The binder covers a largely helical surface of its target, an NADPH-dependent FMN reductase from Gammaproteobacteria. Hydrophobic side chains fill the middle of this surface, with acidic residues at one end and the target's N-terminus at the other.

Target sequence: MRNVFTLYSSARKNGNTFEMTQAFSNIVPSEVCYLDDLDVREYDYQHTNQHDDFEMLIDKMLAADIIIFASPVYWYSMTPAFKRFFDRFTDLTELIHLKAKGKALRKKSFYLFLTSVHDQPPKAFVNVVKDTFNYFKWQYAGLEHVKCESGFDHDKACEQLELMAVGLFSTSTEASLQTVLGEQSRSLSKFK

Starting binder, 63 residues: MSILEELEIILDMLISLMLMLIEKQKKSKNEKERERIKEIKKIVFKAIIEVDEMMIEEAEKNQ

The predicted pose of the binder on its target:
Amino acid sequence: MRNVFTLYSSARKNGNTFEMTQAFSNIVPSEVCYLDDLDVREYDYQHTNQHDDFEMLIDKMLAADIIIFASPVYWYSMTPAFKRFFDRFTDLTELIHLKAKGKALRKKSFYLFLTSVHDQPPKAFVNVVKDTFNYFKWQYAGLEHVKCESGFDHDKACEQLELMAVGLFSTSTEASLQTVLGEQSRSLSKFK
Amino acid sequence: MSILEELEIILDMLISLMLMLIEKQKKSKNEKERERIKEIKKIVFKAIIEVDEMMIEEAEKNQ
Repeated sequence: MRNVFTLYSSARKNGNTFEMTQAFSNIVPSEVCYLDDLDVREYDYQHTNQHDDFEMLIDKMLAADIIIFASPVYWYSMTPAFKRFFDRFTDLTELIHLKAKGKALRKKSFYLFLTSVHDQPPKAFVNVVKDTFNYFKWQYAGLEHVKCESGFDHDKACEQLELMAVGLFSTSTEASLQTVLGEQSRSLSKFK
Repeated sequence: MSILEELEIILDMLISLMLMLIEKQKKSKNEKERERIKEIKKIVFKAIIEVDEMMIEEAEKNQ
């Protein structure tokens, strides 16, 4: 079975970002983890924080094939908890056993889930994530953004997330993926 | 045709069916019809997951 691991953060444990992760998990089963409840300490130049939850999260990511980072947009960027987690990625460049794990994550597909009150995700947020992943040679596979101005619209979000989910399983051939997503009516003619 | 190639064809057919159901539900104005299509989509997606699992298992045998 393809393993999906979802890590989410939000000021509200059961807010719009949680609802988005649950909507996707109901389509494609996912292990869902709330980052803000975990003990992930700030980056430390002396590495005195190695008994916290950071490496456990890396190991959950390594056990997965698909990794989803889900965050609301707070002032054009991720939550403080996600920023703290991202800062700890420095450990993957400095500690030998973690460096090996950081390299092993290159085989995974990473997705970004964003919730906001706006029509479009902020370019700054997306670019920070892309630049970070590019440094580690991690695969930035895609982005799903849900506008939540007057609450979470489950029907609209589910349709969007179903299309993402179809895309995940269409990658058995790259040509089939592009055909299915871009030329739906032509696919139907295969069933004469 | 190999077992893996046959499963890929079946998966492609299920994916096409799922896309048809998504479009049908989107165009439907009947709430009862939309709810019935929602249940059909759940069944079809479970089949997609199962066929994908069979493909993973088959690919591992050939490693």

The binder lays two helices across the target's Ile27, Val28, Leu163, Ala165, Val166 and Phe169, reaching Glu159 and Glu162 on one side and Met1 and Arg2 on the other. Every structure and change in binding here is computed, not measured. Each variant mutates the binder in the best design so far and is compared with it; mutations are carried forward only where stated.

## Position 26

Lys26, on the binder's first helix, rests against target Glu159. Would you keep the p.Lys26Arg variant or drop it?

Result: Keep it; predicted binding improves, and this becomes the best design so far. Arg26 forms a salt bridge with Glu159, and binder Ile22 now touches that glutamate too. Arginine's longer reach and broad charged tip probably suit the carboxylate better.

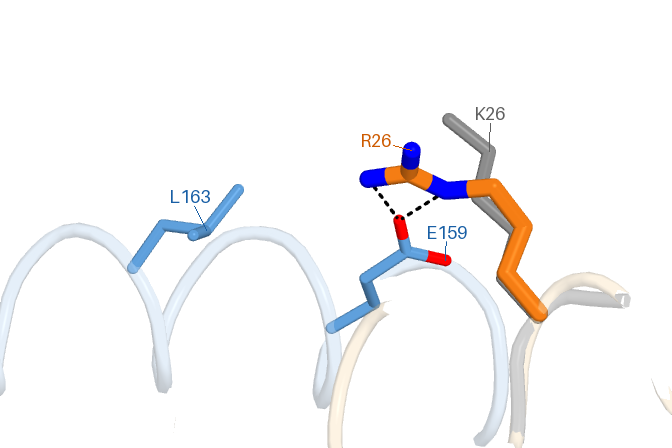
The p.Lys26Arg site by target Glu159 and Leu163, with the old side chain gray, the new one orange and target residues blue. Here and below, any dashes link polar atoms that lie close in one sampled model; the text counts only contacts that most of the models share.

## Positions 16, 49 and 53

This variant combines p.Ser16Thr, p.Ile49Met and p.Glu53Asp. Ser16 grazes target Val180 and Gln184, Ile49 touches target Phe169, and Glu53 hydrogen-bonds to the backbone of target Met1. True or false: the variant binds less tightly.

Result: False; predicted binding is roughly equal. Thr16 reaches target Leu181, Met49 adds target Pro29, and Asp53 preserves the hydrogen bond. These mild substitutions seem tolerated, but the added contacts bring no net gain.

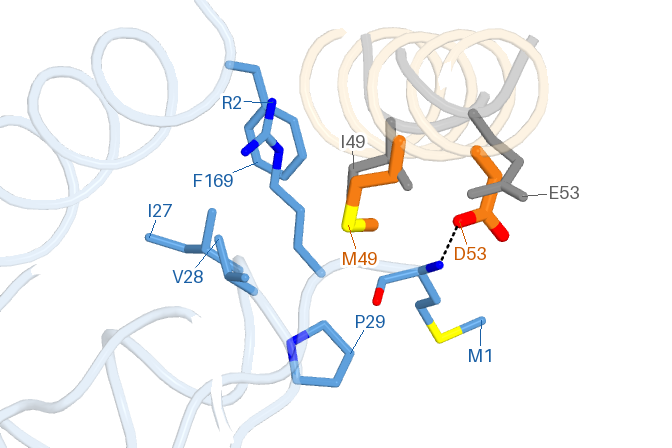
p.Ile49Met and p.Glu53Asp near target Met1, Pro29 and Phe169.

## Positions 12, 45 and 53

Next come p.Asp12Gln, p.Phe45Leu and p.Glu53Leu. Asp12 has no lasting target contact, Phe45 nestles among target Ile27, Val28, Ala165, Val166 and Phe169, and Glu53 holds target Met1. Any binding penalty?

Result: Yes, a predicted penalty. Gln12 finds target Thr173 and Leu177, but Leu45 retains only Ile27 and Leu53 lets go of Met1. The binder shifts, and its Asp52 loses packing against target Arg2. An underfilled hydrophobic patch and the missing hydrogen bond could both contribute.

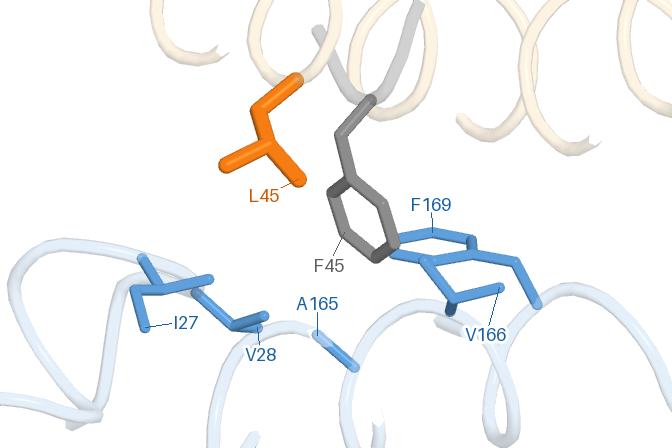
p.Phe45Leu beside target Ile27, Val28, Ala165, Val166 and Phe169.

## Position 18

Binder Met18 lies against target Glu162 and Val166. Does p.Met18Gln enhance binding?

Result: No, it greatly reduces predicted binding. Gln18 keeps Val166 but loses Glu162, and although binder Ile15 gains Val166, Ile22 slips off Glu159. Glutamine is close to methionine in size, so the likely trouble is a polar amide in a sheltered, greasy spot.

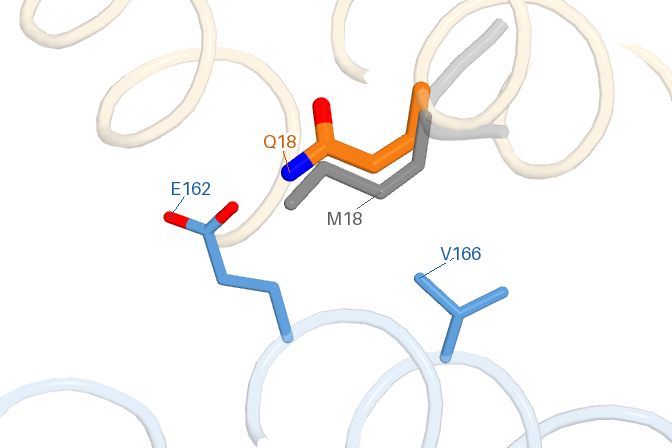
p.Met18Gln next to target Glu162 and Val166.

## Positions 16, 26 and 53

Here p.Ser16Thr joins p.Arg26Lys and p.Glu53Met. Ser16 is at the fringe of the interface, Arg26 pairs with target Glu159, and Glu53 bonds to target Met1. Keep this variant or drop it?

Result: Drop it; predicted binding suffers. Thr16 finds no stable partner, Lys26 loses the salt bridge, and Met53 touches Met1 without a hydrogen bond. Binder Ile22 and Asp52 also lose packing against target Glu159 and Arg2, respectively. Undoing the earlier arginine gain probably explains at least part of the loss.

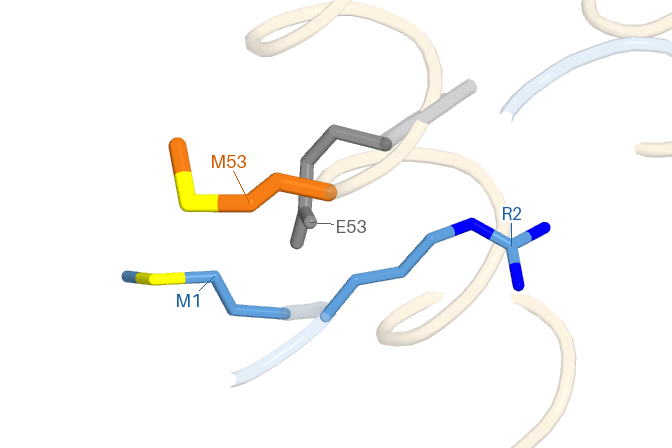
p.Glu53Met near target Met1 and Arg2.

## Positions 22, 41 and 45

The mutations are p.Ile22Phe, p.Lys41Arg and p.Phe45Ile. Ile22 touches target Glu159, Glu162 and Leu163, Lys41 forms a salt bridge with Glu162, and Phe45 sits in the hydrophobic patch. True or false: this variant binds less tightly.

Result: True, it is predicted to bind far less tightly. Phe22 keeps the same neighbors and Arg41 the salt bridge, but Ile45 reaches only target Ile27 and Glu162. Binder Gln25 gains a hydrogen bond to Glu159, while Arg26 loses its salt bridge, Met18 loses Glu162 and Leu19 loses Val166. Both helices seem to fit less well.

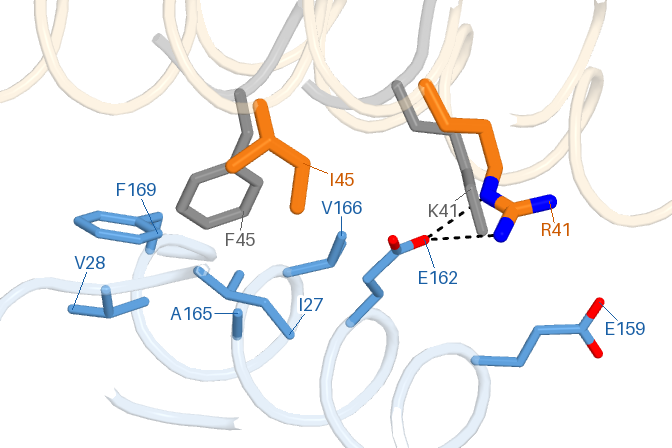
p.Phe45Ile and p.Lys41Arg with target Ile27, Glu162, Val166 and Phe169.

## Position 45

Binder Phe45 is surrounded by nonpolar target residues, including Ile27, Val166 and Phe169. Is there a binding penalty from p.Phe45Tyr?

Result: Yes, a large predicted one, and the binder can no longer be placed reliably. Tyrosine adds only a hydroxyl, which may find neither room nor a hydrogen-bond partner here.

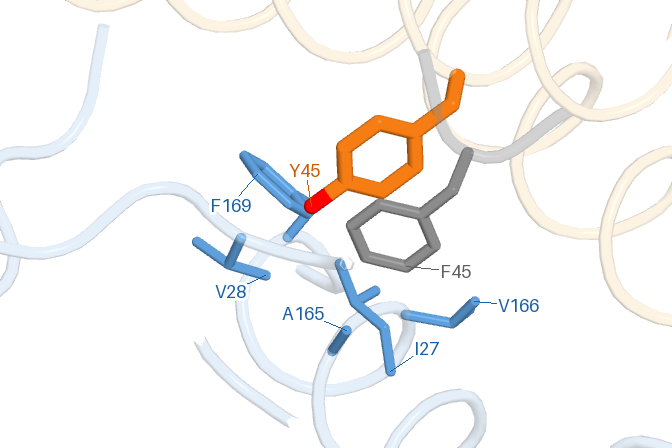
p.Phe45Tyr with target Ile27, Val28, Ala165, Val166 and Phe169.

## Positions 22, 26 and 45

Consider p.Ile22Met, p.Arg26Lys and p.Phe45Ser together. Ile22 lies against target Leu163 and the nearby glutamates, Arg26 pairs with Glu159, and Phe45 covers the hydrophobic patch. Does the combination enhance binding?

Result: No, predicted binding falls sharply, and the binder's position is too uncertain to assign contacts. Small, polar serine would probably leave the patch bare, though the other mutations may share the blame.

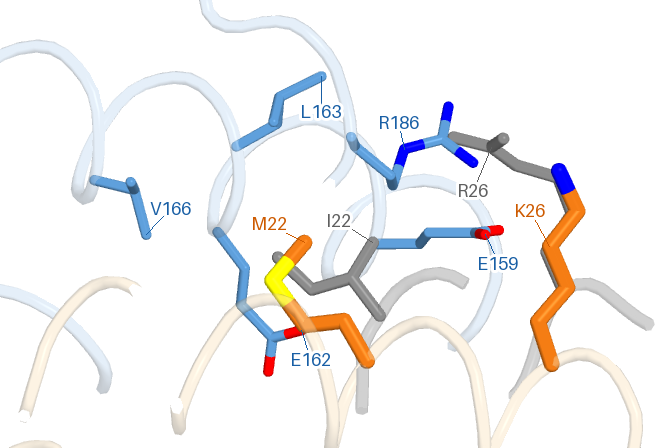
p.Ile22Met and p.Arg26Lys near target Glu159, Glu162 and Leu163.

## Positions 16, 18 and 56

This variant carries p.Ser16Val, p.Met18Gln and p.Ile56Ala. Ser16 brushes target Val180 and Gln184, Met18 touches target Glu162 and Val166, and Ile56 skims target Arg2. Would you keep it?

Result: Drop it; predicted binding suffers badly. Val16 settles against target Val180 and Leu181, but Gln18 again loses Glu162 and Ala56 has no lasting contact. Binder Ile22, Phe45 and Asp52 each lose some packing. Since p.Met18Gln alone is very costly, it could account for the result.

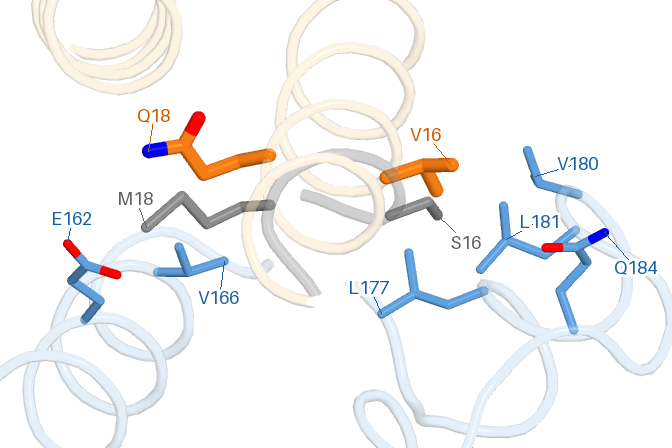
p.Ser16Val and p.Met18Gln with target Glu162, Val166, Val180 and Leu181.

## Positions 9, 12 and 49

Now take p.Ile9Tyr, p.Asp12Val and p.Ile49Trp. Neither Ile9 nor Asp12 engages the target, while Ile49 touches target Phe169. True or false: binding becomes less tight.

Result: True, and by a wide predicted margin. Tyr9 stays clear, Val12 meets target Ser176, Leu177 and Val180, and Trp49 spreads over target Met1, Arg2, Val28 and Phe169. Binder Ile15 loses target Ser170. These mostly added contacts do not explain the decline.

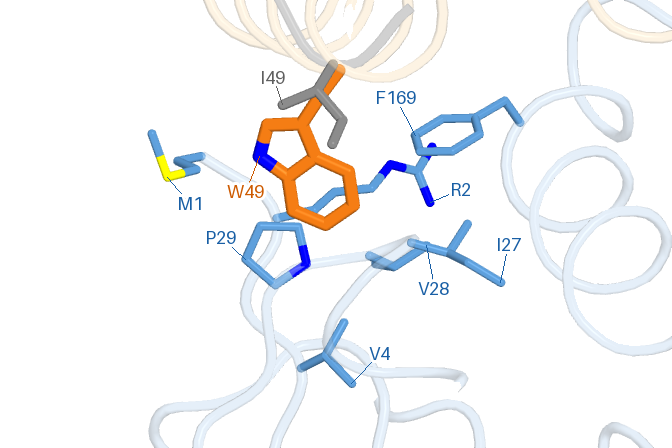
p.Ile49Trp near target Met1, Arg2, Val28 and Phe169.

## Positions 16, 20 and 48

Tryptophans enter through p.Ser16Trp, p.Met20Trp and p.Ile48Trp. Ser16 and Met20 lightly touch the target around Val180 and Leu181, and Ile48 leans on target Phe169. Any binding penalty?

Result: Yes, a heavy predicted penalty, with no dependable arrangement of the complex. The bulky rings may crowd the interface, but none can be singled out.

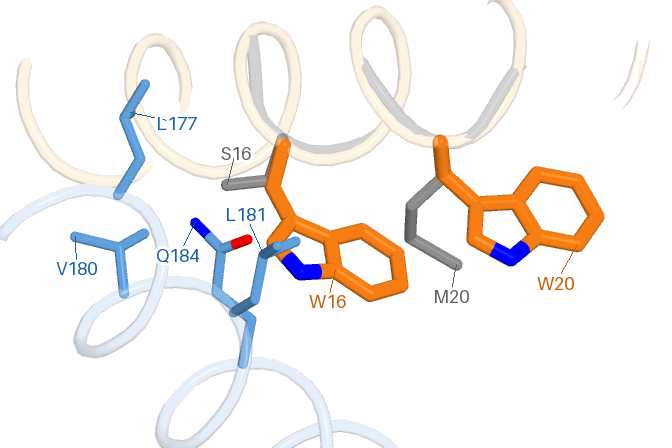
p.Ser16Trp and p.Met20Trp, laid onto the earlier design's pose, near target Leu177, Val180, Leu181 and Gln184.

## Position 22

Binder Ile22 sits between target Glu159, Glu162 and Leu163. Does p.Ile22Ser enhance binding?

Result: No, it strongly reduces predicted binding and leaves the binder's placement uncertain. Despite the acidic surroundings, this site appears to need nonpolar bulk against the leucine and the glutamates' carbon stems.

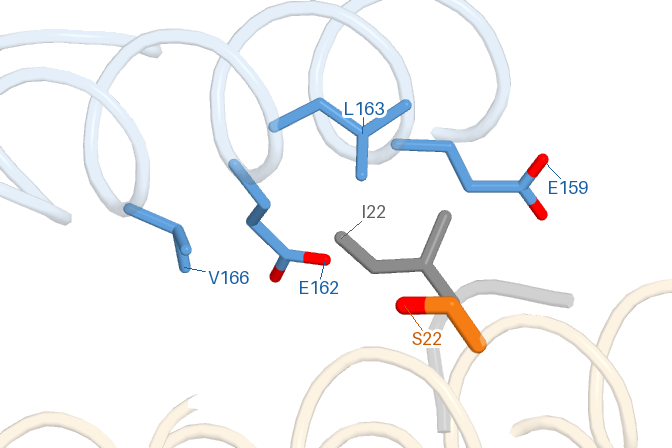
p.Ile22Ser with target Glu159, Glu162, Leu163 and Val166.

## Position 22 again

With p.Ile22Phe alone, an aromatic ring replaces the branched side chain touching target Glu159, Glu162 and Leu163. Keep or drop?

Result: Drop it; predicted binding is much weaker. Phe22 has the same neighbors, but the binder shifts. Its Lys38 gains a salt bridge with target Asp155, while Met18 loses Glu162, Leu19 loses Val166 and Arg26 loses its salt bridge. The ring is probably too bulky, so size matters as well as greasiness. The same losses in the earlier variant with Phe22 likely trace to this mutation.

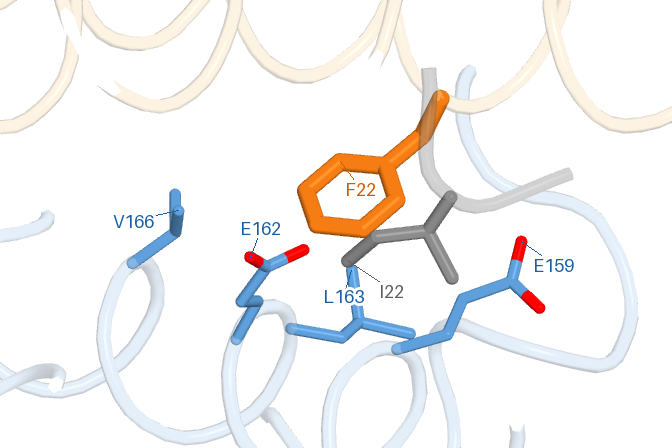
p.Ile22Phe beside target Glu159, Glu162, Leu163 and Val166.

## Position 12

Binder Asp12 makes no persistent contact with the target. True or false: p.Asp12Glu makes binding less tight.

Result: False; predicted binding is about the same. Glu12 also stays out of contact, so lengthening the side chain while keeping its charge presumably changes little.

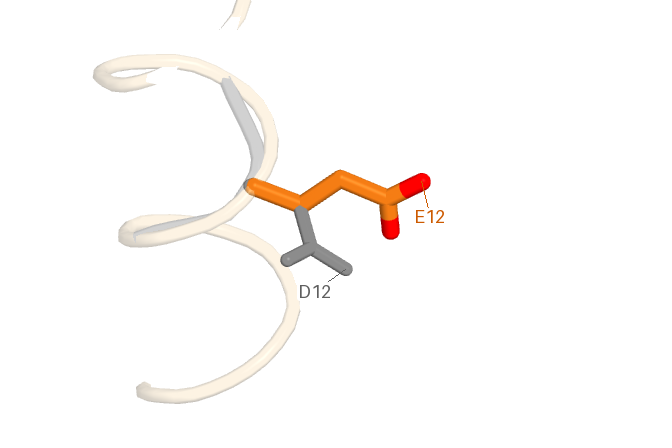
The p.Asp12Glu site, with no target residue close enough to draw.

## Positions 11, 18 and 41

This variant has p.Leu11Gly, p.Met18Ile and p.Lys41Met. Leu11 grazes target Phe169, Met18 touches target Glu162 and Val166, and Lys41 pairs with Glu162. Is there a cost to binding?

Result: Yes, a steep predicted cost. Gly11 has no lasting contact, Ile18 keeps only Val166, and Met41 touches Glu162 but cannot form a salt bridge. The binder shifts, its Phe45 trading target Val28 and Phe169 for Glu162. A weaker hold on that glutamate and a helix loosened by glycine are both plausible causes.

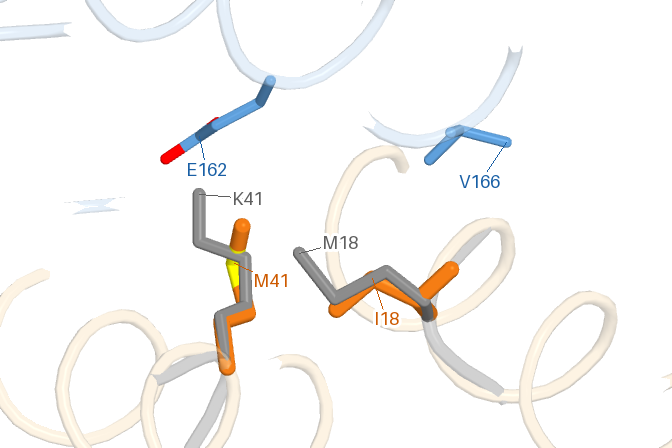
p.Met18Ile and p.Lys41Met near target Glu162 and Val166.

## Positions 23, 45 and 47

Here the mutations are p.Glu23Lys, p.Phe45Met and p.Ala47Gly. Glu23 and Ala47 have no stable target partners, while Phe45 contacts target Ile27, Val28, Ala165, Val166 and Phe169. Does this variant enhance binding?

Result: Yes, it enhances predicted binding, and all three mutations pass into the best design so far. Met45 touches Ile27, Ala165 and Phe169, while Lys23 and Gly47 stay clear of the target. Flexible methionine may mold to the patch, and Lys23 may suit the acidic surface from a distance. The contacts alone do not explain the gain, and no mutation can be credited separately.

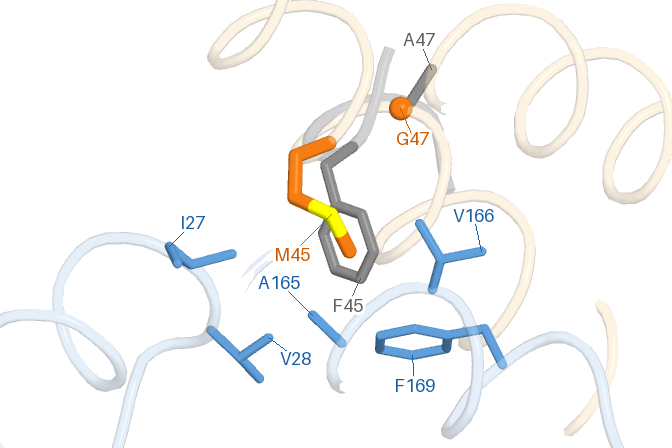
p.Phe45Met and p.Ala47Gly with target Ile27, Ala165 and Phe169.

## Positions 8, 18 and 59

Now p.Glu8Gln, p.Met18Gln and p.Ala59Lys are added. Glu8 and Ala59 do not engage the target, and Met18 lies against target Glu162 and Val166. Would you keep the variant or drop it?

Result: Drop it; predicted binding suffers. Gln8 just brushes target Ser172, and Lys59 finds no partner. Gln18 loses Glu162 and binder Met45 loses target Phe169, which makes position 18 the main suspect.

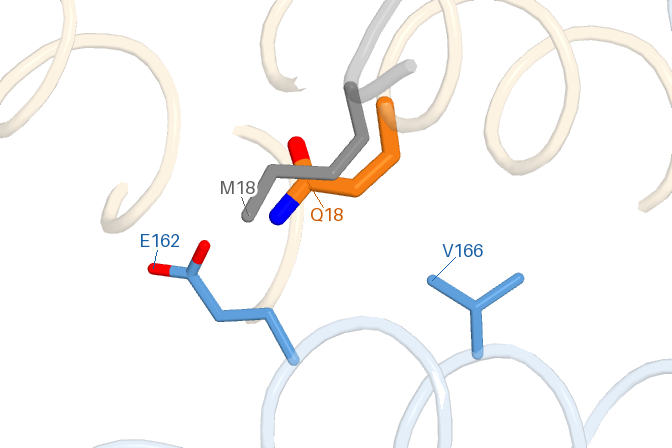
p.Met18Gln beside target Glu162 and Val166.

## Position 18 again

Applied alone to the design with Met45, p.Met18Gln replaces the side chain touching target Glu162 and Val166. True or false: this variant binds less tightly.

Result: True, predicted binding is weaker. Gln18 again keeps only Val166, and Met45 again leaves Phe169. This mutation therefore suffices for both losses, suggesting that Met18 also helps seat the second helix.

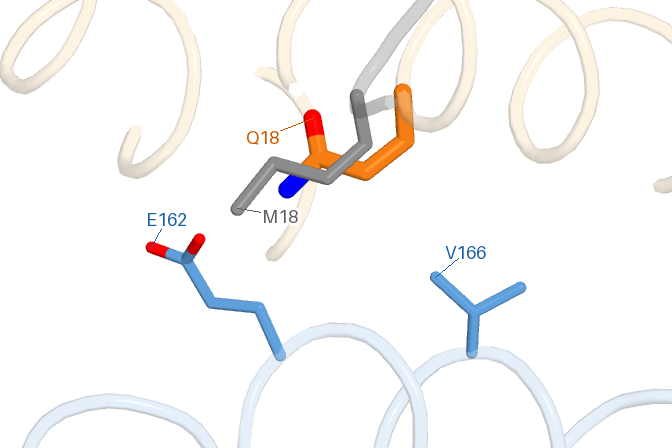
p.Met18Gln alone, with target Glu162 and Val166.

The best design overall carries p.Glu23Lys, p.Lys26Arg, p.Phe45Met and p.Ala47Gly. It is predicted to bind better than the starting design, with a confidently modelled interface.

Final binder: MSILEELEIILDMLISLMLMLIKKQRKSKNEKERERIKEIKKIVMKGIIEVDEMMIEEAEKNQ

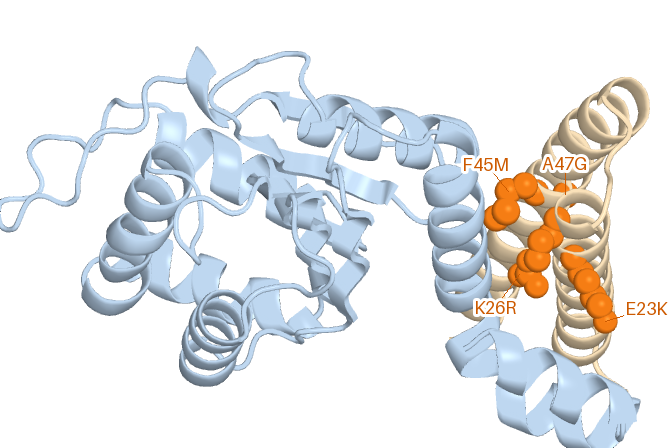
The whole final complex, with the target pale blue, the binder pale orange and side chains that differ from the start as orange spheres.

What does this target want from a binder? The predictions favor a closely fitted nonpolar center. Binder Ile15, Met18, Leu19 and Ile22 cover the target helix around Leu163 and Val166, while Met45, Ile48 and Ile49 gather around target Phe169. Position 18 does best with methionine, position 22 with isoleucine, and position 45 with methionine or phenylalanine.

Around that center, they favor complementary charges: binder Arg26 with target Glu159, Lys41 with Glu162, Lys38 with Asp155, and Asp52 with Arg2. Of these pairings, only the first is tested by a single mutation. An acidic residue at position 53, beside target Met1, also appears suitable.

The predictions argue against glutamine at 18, serine or phenylalanine at 22, and tyrosine at 45. Variants containing tryptophans, or leucine, isoleucine or serine at 45, also fare worse, though always alongside other mutations. Extra contacts at the rim bring no evident predicted gain.